Target, a bacterial YdhG-like domain-containing protein: MTNEKENIKVNAFIDRLKQWQEEFKILREIINETELTEDYKWMHPCYTLDDKNVVIIQDFKHYCALLFEKGAIMEDPYQSLIQQTKNVQAARQLRFESLDEVNQRRDEIKWYVEEAIRIEKSGKKVPMKKLKTMICLKNYKQN

Starting design, a 65-residue minibinder: MKLTRVKTSELTFAEMLDFARANPGLDLSNAYDPSDEPEDDEEGGSFVFDDEQMAALRRFKRALQ

The two are predicted to dock like this:
């Protein structure tokens, strides 16, 4: 039997987990049912479409999460997407605090992963704030 | 070349991804260092940036204010 989708570095990452190991296995299974490619970036399981990052699985002390890189422009019908801090412009999280929660939300998780794929295929970009040149010039001259 | 360490308590993973998206000409793929921090920080780890990347990060953070 083949594990062609399974990334060796992700296997090692999950094998080392002291928390959330079963949750990661289920999240991995759900994502690998889609057309995303399993990769390993920034020391985390990272799932890509044509080498573009779509979703990352993260572990935290008090929850595990799916981090959607373009979360700000995804539809959010379950009202489950979380902005980690007020400064996060594009990325959004789904958070899970138990194995039972992951299992109860399987259809929801799959929906969000497929929505993220739809957004990536659309070519839409998330607008990002930049420091404006006029603001910098104004501040320089005032000094 | 100088390297500056930025803890994930100062720049979260999600914020780092925003930074990378805003600066596509910078190669940030190897910036994350998972060493020595997971127990006191929800995400653990740090990012290690050179002077060019730090200058860009300062501009990025100012744009958020």
């Amino acid at each position: 039997m083949t594990n062609e989708k399974e990334n060796i570095k992700v296997n090692a990452f999950i094998d080392r987990l002291k928390q959330w190991q079963e949750e990661f296995k289920i999240l991995r299974e759900i994502i690998n049912e889609t057309e995303l490619t399993e990769d390993y970036k920034w020391m985390h399981p990272c799932y890509t479409l044509d080498d573009k990052n779509v979703v990352i699985i993260q572990d935290f002390k008090h929850y595990c999460a799916l981090l959607f890189e373009k979360g700000a422009i995804m539809e959010d019908p379950y009202q489950s997407l979380i902005q980690q801090t007020k400064n996060v412009q594009a990325a959004r999280q789904l958070r899970f605090e138990s194995l039972d929660e992951v299992n109860q939300r399987r259809d929801e998780i799959k929906w969000y992963v497929e929505e993220a794929i739809r957004i990536e295929k659309s070519g839409k970009k998330v607008p990002m704030k930049k420091l404006k040149t006029m603001i910098c010039l104004k501040n320089y001259k005032q000094n | 070349m100088k390297l500056t360490r930025v803890k994930t308590s100062e720049l979260t993973f999600a914020e780092m991804l925003d930074f990378a998206r805003a600066n596509p000409g910078l190669d940030l793929s190897n910036a994350y260092d998972p060493s020595d921090e997971p127990e006191d920080d929800e995400e653990g780890g740090s990012f290690v940036f050179d002077d060019e990347q730090m200058a860009a990060l300062r501009r990025f953070k100012r744009a958020l204010q």

The target site combines strand residues His44, Ile56 and Leu67 with loops bearing Trp42, Phe60, Glu69, Gln84 to Ala91, and Met128 to Leu131. The binder meets it with two helices and neighbouring loops. Every structure and binding effect here is computed, not measured. Each variant mutates the working design, the best binder so far, and is compared with it.

## Variant 1

Problem: Binder Phe13 contacts target Trp42 and His44, Glu43 contacts target Phe60 and Gln84, and Glu39 has no steady partner. What does p.Phe13Tyr+p.Glu39Leu+p.Glu43Lys do?

Solution: It is predicted to bind much more weakly, with no reliable pose. Burying a hydroxyl or reversing a charge could be responsible.

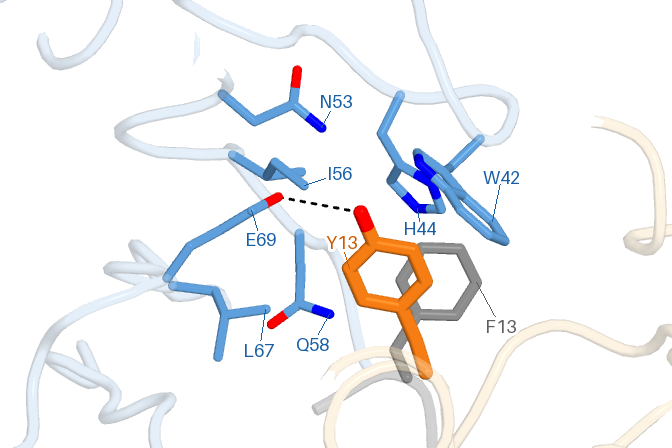
Mutation p.Phe13Tyr is shown near target Trp42 and His44, with the old side chain gray, the new orange and the target blue. Only one of the repeated predictions is pictured each time, with dashes for its possible hydrogen bonds; the text goes by what most predictions agree on, which may be fewer bonds.

## Variant 2

Problem: Binder Asp18, in helix 1, hydrogen-bonds to the backbone of target Gln89 and Ala90; binder Glu42 grazes the target's Phe60 loop. How does p.Asp18Ser+p.Glu42Lys fare?

Solution: The pair is predicted to be very damaging, and placement becomes uncertain. Serine may be unable to replace the carboxylate's hydrogen bonds.

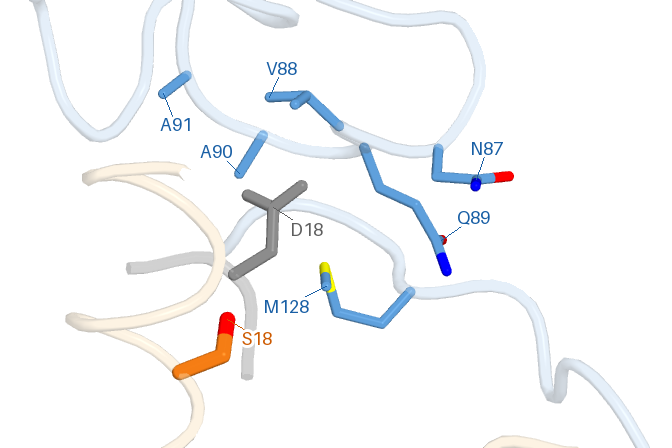
Mutation p.Asp18Ser appears beside target Gln89 and Ala90.

## Variant 3

Problem: Binder Leu17 lies against target Trp42, Ile56 and Leu67, Leu64 meets target Asn87, and Glu42 is peripheral. What follows from p.Leu17Tyr+p.Glu42Tyr+p.Leu64Gln?

Solution: The variant is predicted to bind more weakly. No dependable pose emerges; tyrosine may crowd leucine's hydrophobic patch.

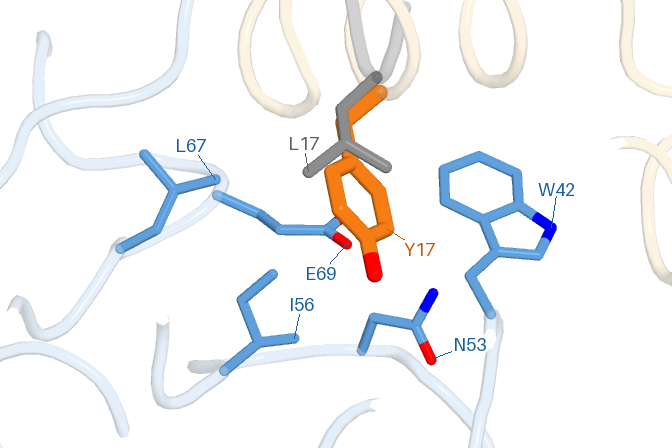
Mutation p.Leu17Tyr appears with target Trp42, Ile56 and Leu67.

## Variant 4

Problem: In binder helix 2, Lys61 lacks a steady partner and Ala63 touches target Lys129 to Leu131. What does p.Lys61Leu+p.Ala63Val do?

Solution: It is predicted to bind much more tightly and becomes the working design. The pose shifts: binder Phe13 gains target Ile56, while binder Leu17 and Asp18 lose some packing. Leu61 makes no steady contact and Val63 only brushes target Leu131, so their contacts do not explain the gain.

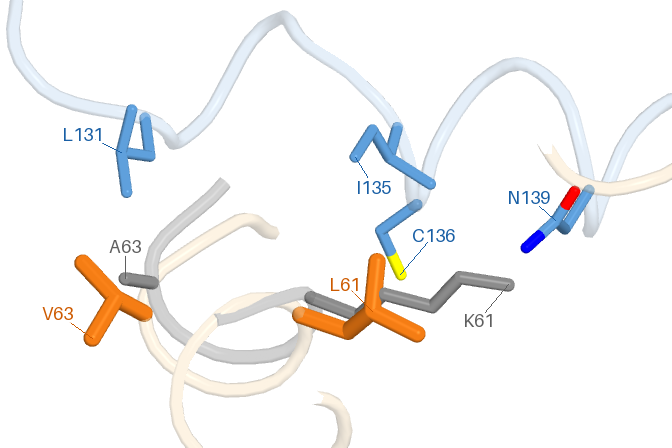
Mutations p.Lys61Leu+p.Ala63Val appear near target Leu131, with the old binder overlaid on the new pose.

## Variant 5

Problem: Binder Met16 touches target Trp42, Glu39 has a backbone hydrogen bond with target Lys61, and Glu10 is unengaged. How does p.Glu10Asp+p.Met16Leu+p.Glu39Lys fare?

Solution: It is predicted to be very damaging. Leu16 retains target Trp42, but the pose moves and binder positions 39, 42 and 43 lose hydrogen bonds. Lys39 may repel target Lys61.

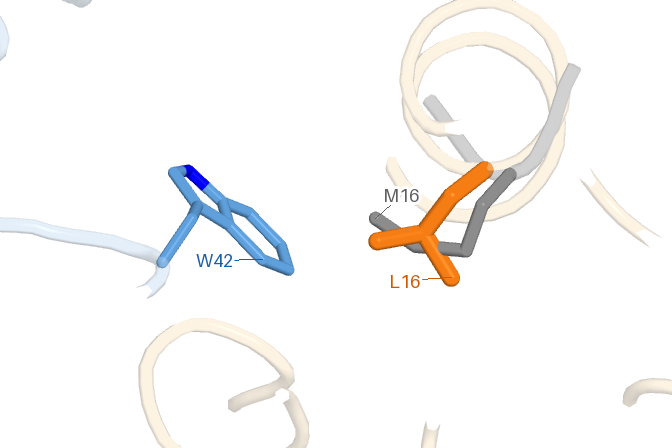
Mutation p.Met16Leu appears beside target Trp42.

## Variant 6

Problem: Binder Glu15 hydrogen-bonds to target Thr85, while Leu11 has no lasting contact. What follows from p.Leu11Glu+p.Glu15Ile?

Solution: The variant is predicted to bind far more weakly and has no settled pose. Isoleucine's inability to form that bond is a plausible cause.

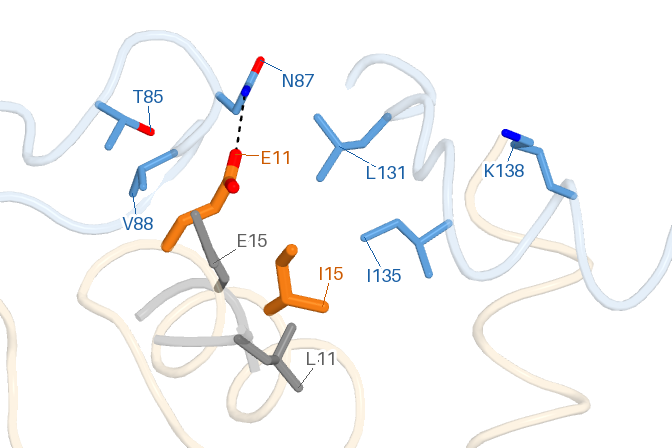
Mutations p.Leu11Glu+p.Glu15Ile appear with target Thr85, Asn87 and Leu131.

## Variant 7

Problem: In binder helix 1, Met16 touches target Trp42 and Ala22 has no steady partner. What does p.Met16Phe+p.Ala22Leu do?

Solution: The pair is predicted to be advantageous and is carried forward. Phe16 keeps target Trp42, Leu22 reaches target Met128 and Lys130, and binder Leu28 trades packing for a backbone hydrogen bond with Trp42. Added hydrophobic surface probably helps, though neither mutation is tested alone.

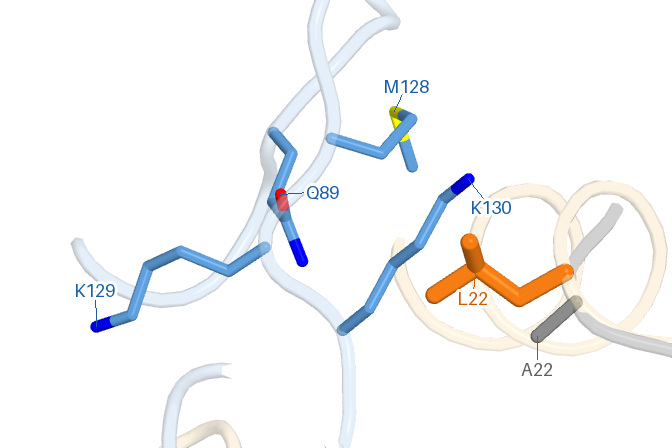
Mutation p.Ala22Leu appears beside target Met128 and Lys130.

## Variant 8

Problem: Binder Ala14 contacts target Leu67 and Val88, Leu28 bonds to target Trp42, and Val63 now lies along target Lys129 to Leu131 and Met134. How does p.Ala14Gly+p.Leu28Ile+p.Val63Leu fare?

Solution: It is predicted to bind much more weakly. Ile28 keeps its bond, but Gly14 loses most packing and Leu63 loses target Leu131 and Met134. Glycine may also loosen helix 1.

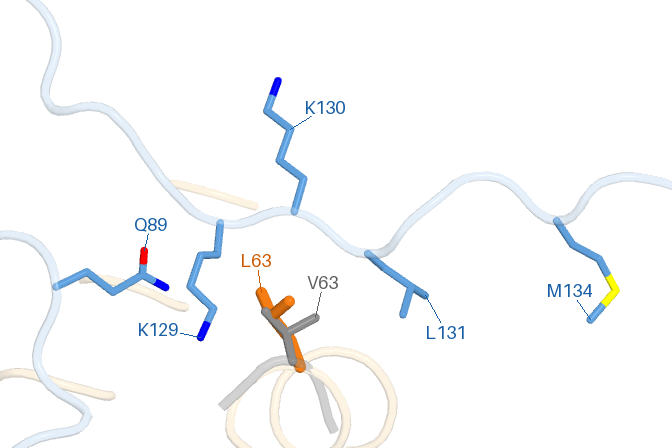
Mutation p.Val63Leu appears along target Lys129 to Leu131.

## Variant 9

Problem: Binder Arg21 forms a salt bridge with target Glu69 and bonds to its backbone; binder Glu43 touches target Phe60. What follows from p.Arg21Lys+p.Glu43Asn?

Solution: These mutations are predicted to be very damaging. The salt bridge and Phe60 contact survive, while the backbone bond disappears and binder Ala14 loses target Leu67. These changes hardly explain so large a drop.

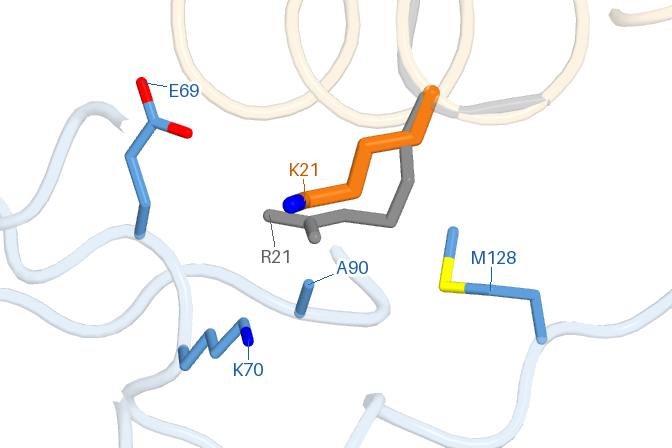
Mutation p.Arg21Lys appears near target Glu69 and Met128.

## Variant 10

Problem: Binder Tyr32, in a loop, covers target Trp42, Met43 and His44, while Arg21 pairs with target Glu69. What does p.Arg21Lys+p.Tyr32Asp do?

Solution: It is predicted to bind far more weakly, without a reliable pose. Losing the aromatic cover could be costly, but Lys21, shared with variant 9, is also suspect.

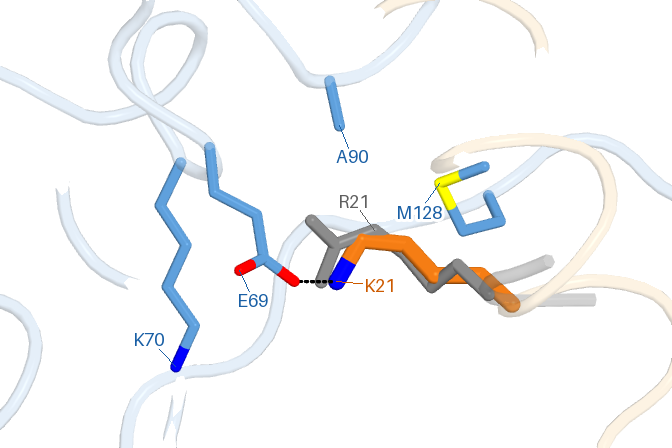
Mutation p.Arg21Lys appears with target Glu69 and Lys70.

## Variant 11

Problem: Binder Glu15 bonds to target Thr85, while binder Leu22 and Val63 contact the target's Met128 loop. How does p.Glu15Asp+p.Leu22Ile+p.Val63Met fare?

Solution: The combination is predicted to be very damaging and cannot be placed reliably. Charge and hydrophobic character are conserved, suggesting that reach and shape matter.

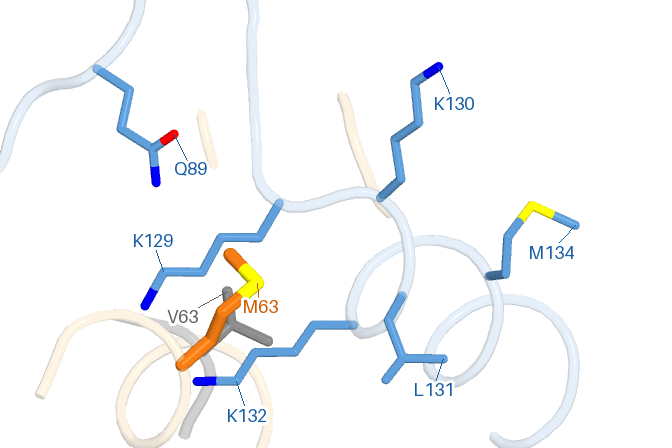
Mutation p.Val63Met appears near target Lys130 and Leu131.

## Variant 12

Problem: Binder loop residue Thr12 hydrogen-bonds to target Gln84; binder Asp50 is unengaged. What follows from p.Thr12Ala+p.Asp50Thr?

Solution: The pair is predicted to be tolerated, and the working design stays unchanged. Ala12 merely skims target Gln84 and Thr85, so the bond seems dispensable.

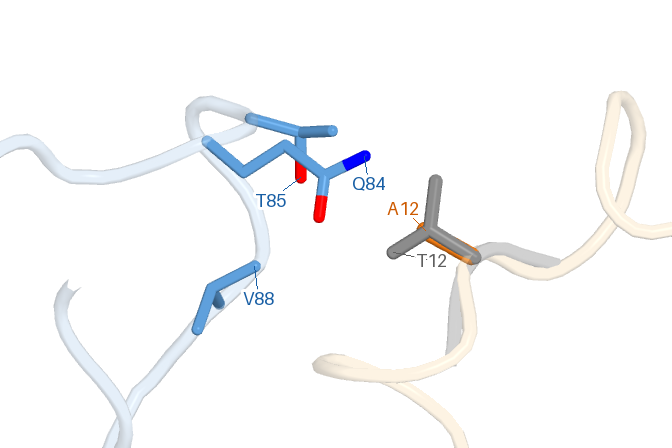
Mutation p.Thr12Ala appears beside target Gln84 and Thr85.

## Variant 13

Problem: Binder Asp18 bonds to the target backbone at Gln89 and Ala90, and Leu64 touches target Asn87. What does p.Asp18Lys+p.Leu64His do?

Solution: It is predicted to bind much more weakly, with placement unresolved. Lysine's side chain cannot accept hydrogen bonds from backbone amides, a likely contributor.

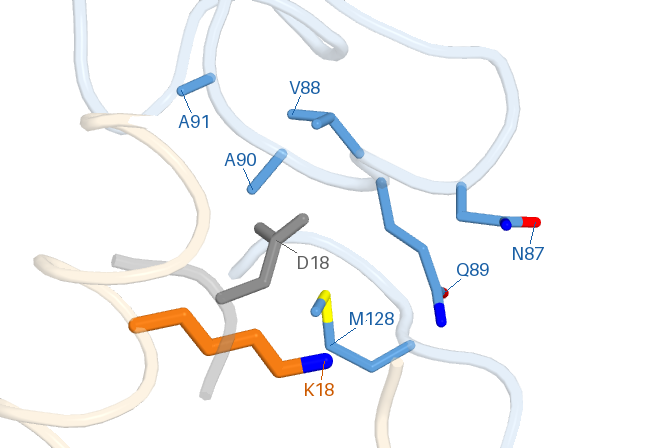
Mutation p.Asp18Lys appears near target Gln89 and Ala90.

## Variant 14

Problem: Binder Phe13 rests against target Trp42, Ile56 and Leu67, and Thr12 bonds to target Gln84. How does p.Thr12Met+p.Phe13Ser fare?

Solution: It is predicted to be very damaging and yields no trustworthy pose. Small, polar serine probably leaves the hydrophobic patch unfilled.

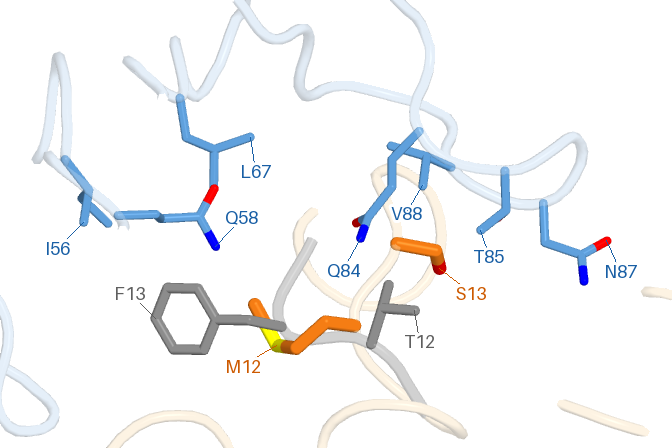
Mutations p.Thr12Met+p.Phe13Ser are overlaid on the earlier pose near target Ile56, Leu67 and Gln84.

## Variant 15

Problem: Binder Asp18, Glu43 and Leu64 contact target Gln89, Phe60 and Asn87, respectively. What follows from p.Asp18Ser+p.Glu43Thr+p.Leu64Phe?

Solution: The variant is predicted to bind far more weakly, with no clear pose. Every Asp18 replacement fares this way, implicating its carboxylate, though always alongside other mutations.

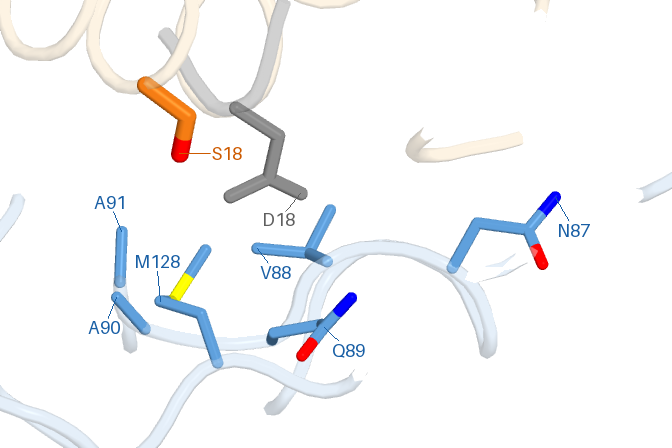
Mutation p.Asp18Ser appears along target Asn87 to Ala91.

## Variant 16

Problem: Binder loop residues Leu28 and Glu42 make backbone hydrogen bonds with target Trp42 and Lys61, respectively. What does p.Leu28Val+p.Glu42Tyr do?

Solution: It is predicted to be damaging. Val28 keeps its bond, whereas Tyr42 loses its own and just grazes target Phe60, perhaps loosening that loop's hold.

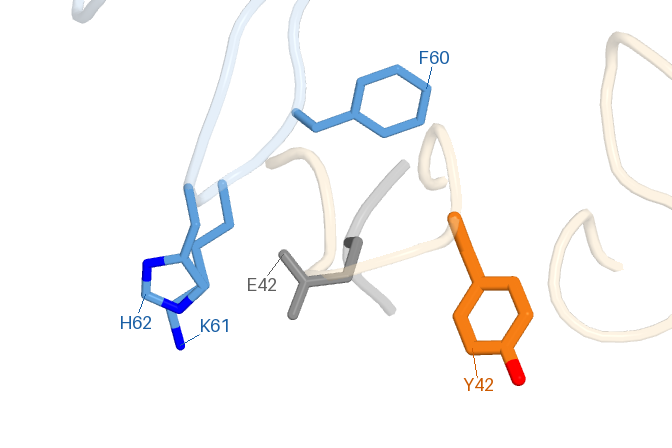
Mutation p.Glu42Tyr appears beside target Phe60 and Lys61.

## Variant 17

Problem: In binder helix 2, Arg59 touches target Leu131 and Arg62 brushes target Met134. How does p.Arg59Glu+p.Arg62Glu fare?

Solution: The double reversal is predicted to be tolerated but is not carried forward. Glu59 still contacts target Leu131, suggesting that charge matters little here.

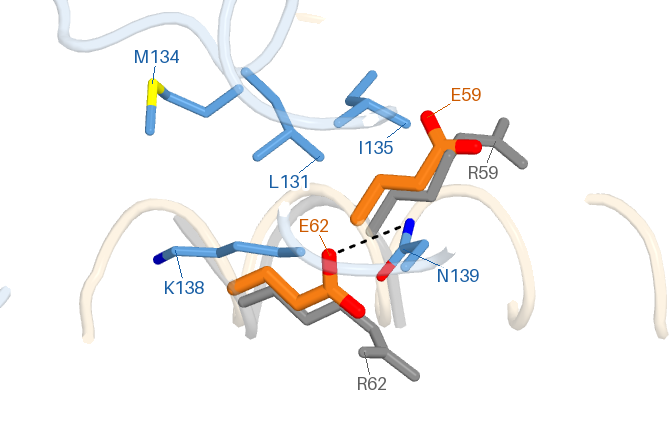
Mutations p.Arg59Glu+p.Arg62Glu appear near target Leu131 and Met134.

## Variant 18

Problem: Binder Thr12 bonds to target Gln84, Arg21 engages target Glu69 and Met128, and Asp51 has no steady partner. What follows from p.Thr12Ala+p.Arg21Glu+p.Asp51Glu?

Solution: The variant is predicted to bind more tightly and becomes the working design. Ala12 and Glu21 give up their predecessors' polar bonds, Glu21 retains target Met128, and binder Glu15 gains target Val88. Glutamate might suit nearby target Lys70 better than arginine does, but the contacts leave the cause open.

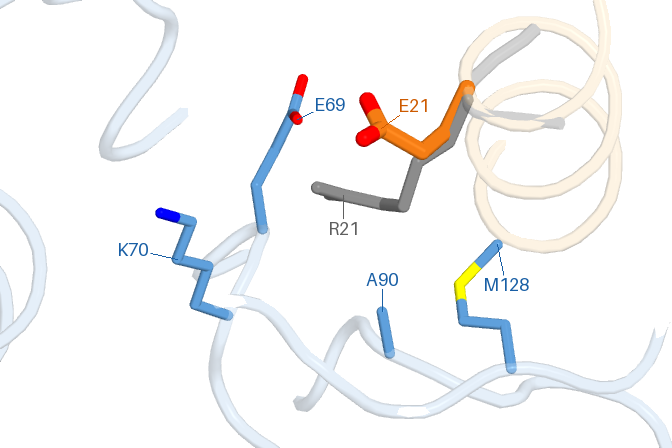
Mutation p.Arg21Glu appears with target Glu69, Lys70 and Met128.

## Variant 19

Problem: Binder Leu22 contacts target Met128 and Lys130, Glu42 bonds to target Lys61, and Arg59 touches target Leu131. What does p.Leu22Phe+p.Glu42Gln+p.Arg59Val do?

Solution: It is predicted to bind more weakly. All three replacements make only glancing contact, apparently outweighing new polar bonds from binder Asp40 and Asp41 to target His62, Tyr63 and Arg95.

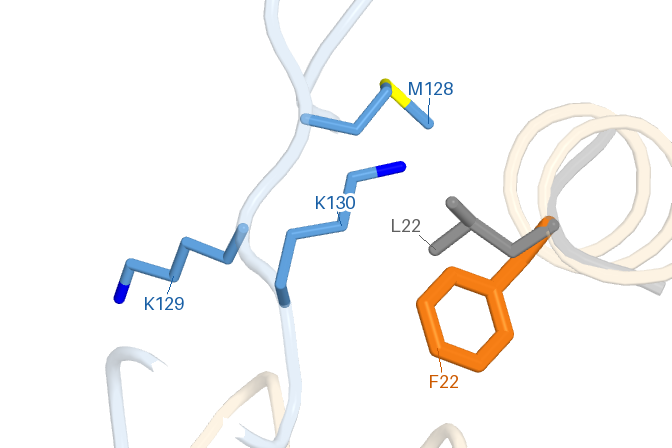
Mutation p.Leu22Phe appears along target Met128 to Lys130.

## The design and its site

The best design is variant 18, carrying p.Thr12Ala+p.Met16Phe+p.Arg21Glu+p.Ala22Leu+p.Asp51Glu+p.Lys61Leu+p.Ala63Val. It is predicted to bind much more tightly than the starting design.

Its sequence: MKLTRVKTSELAFAEFLDFAELNPGLDLSNAYDPSDEPEDDEEGGSFVFDEEQMAALRRFLRVLQ

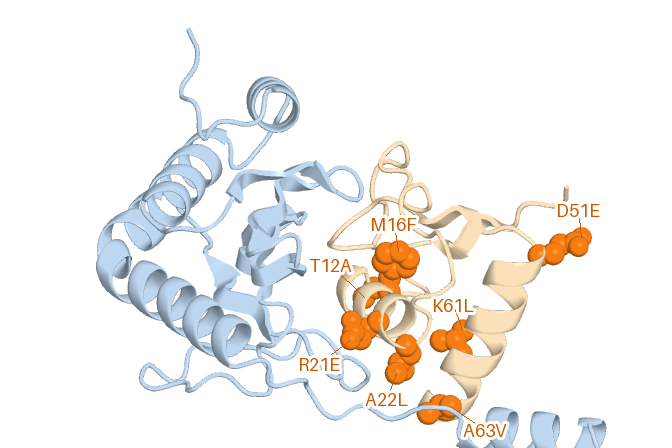
The final complex shows the target in pale blue, the binder in pale orange and the mutated side chains as orange spheres.

The predictions favor an interface carried by binder helix 1, although grouped mutations make each preference an inference. Hydrophobic Phe13, Ala14, Phe16 and Leu17 cover the target's Trp42, Ile56 and Leu67 patch, with binder Tyr32 alongside. Acidic Glu15 and Asp18 supply hydrogen bonds to target Thr85 and the Gln89 and Ala90 backbone. Aliphatic Leu22 and Val63 suit the target's Met128 to Leu131 loop, and binder Leu61 accompanies the largest gain without a steady contact. Binder Glu42 and Glu43 hold target Lys61 and Phe60.

The predictions allow latitude at binder positions 12, 59 and 62, and require no salt bridge from 21. They favor avoiding hydroxyl-bearing replacements at 13 or 17, glycine at 14, shorter side chains at 15, loss of Asp18 or Tyr32, lysine at 21, and bulkier residues at 22 or 63.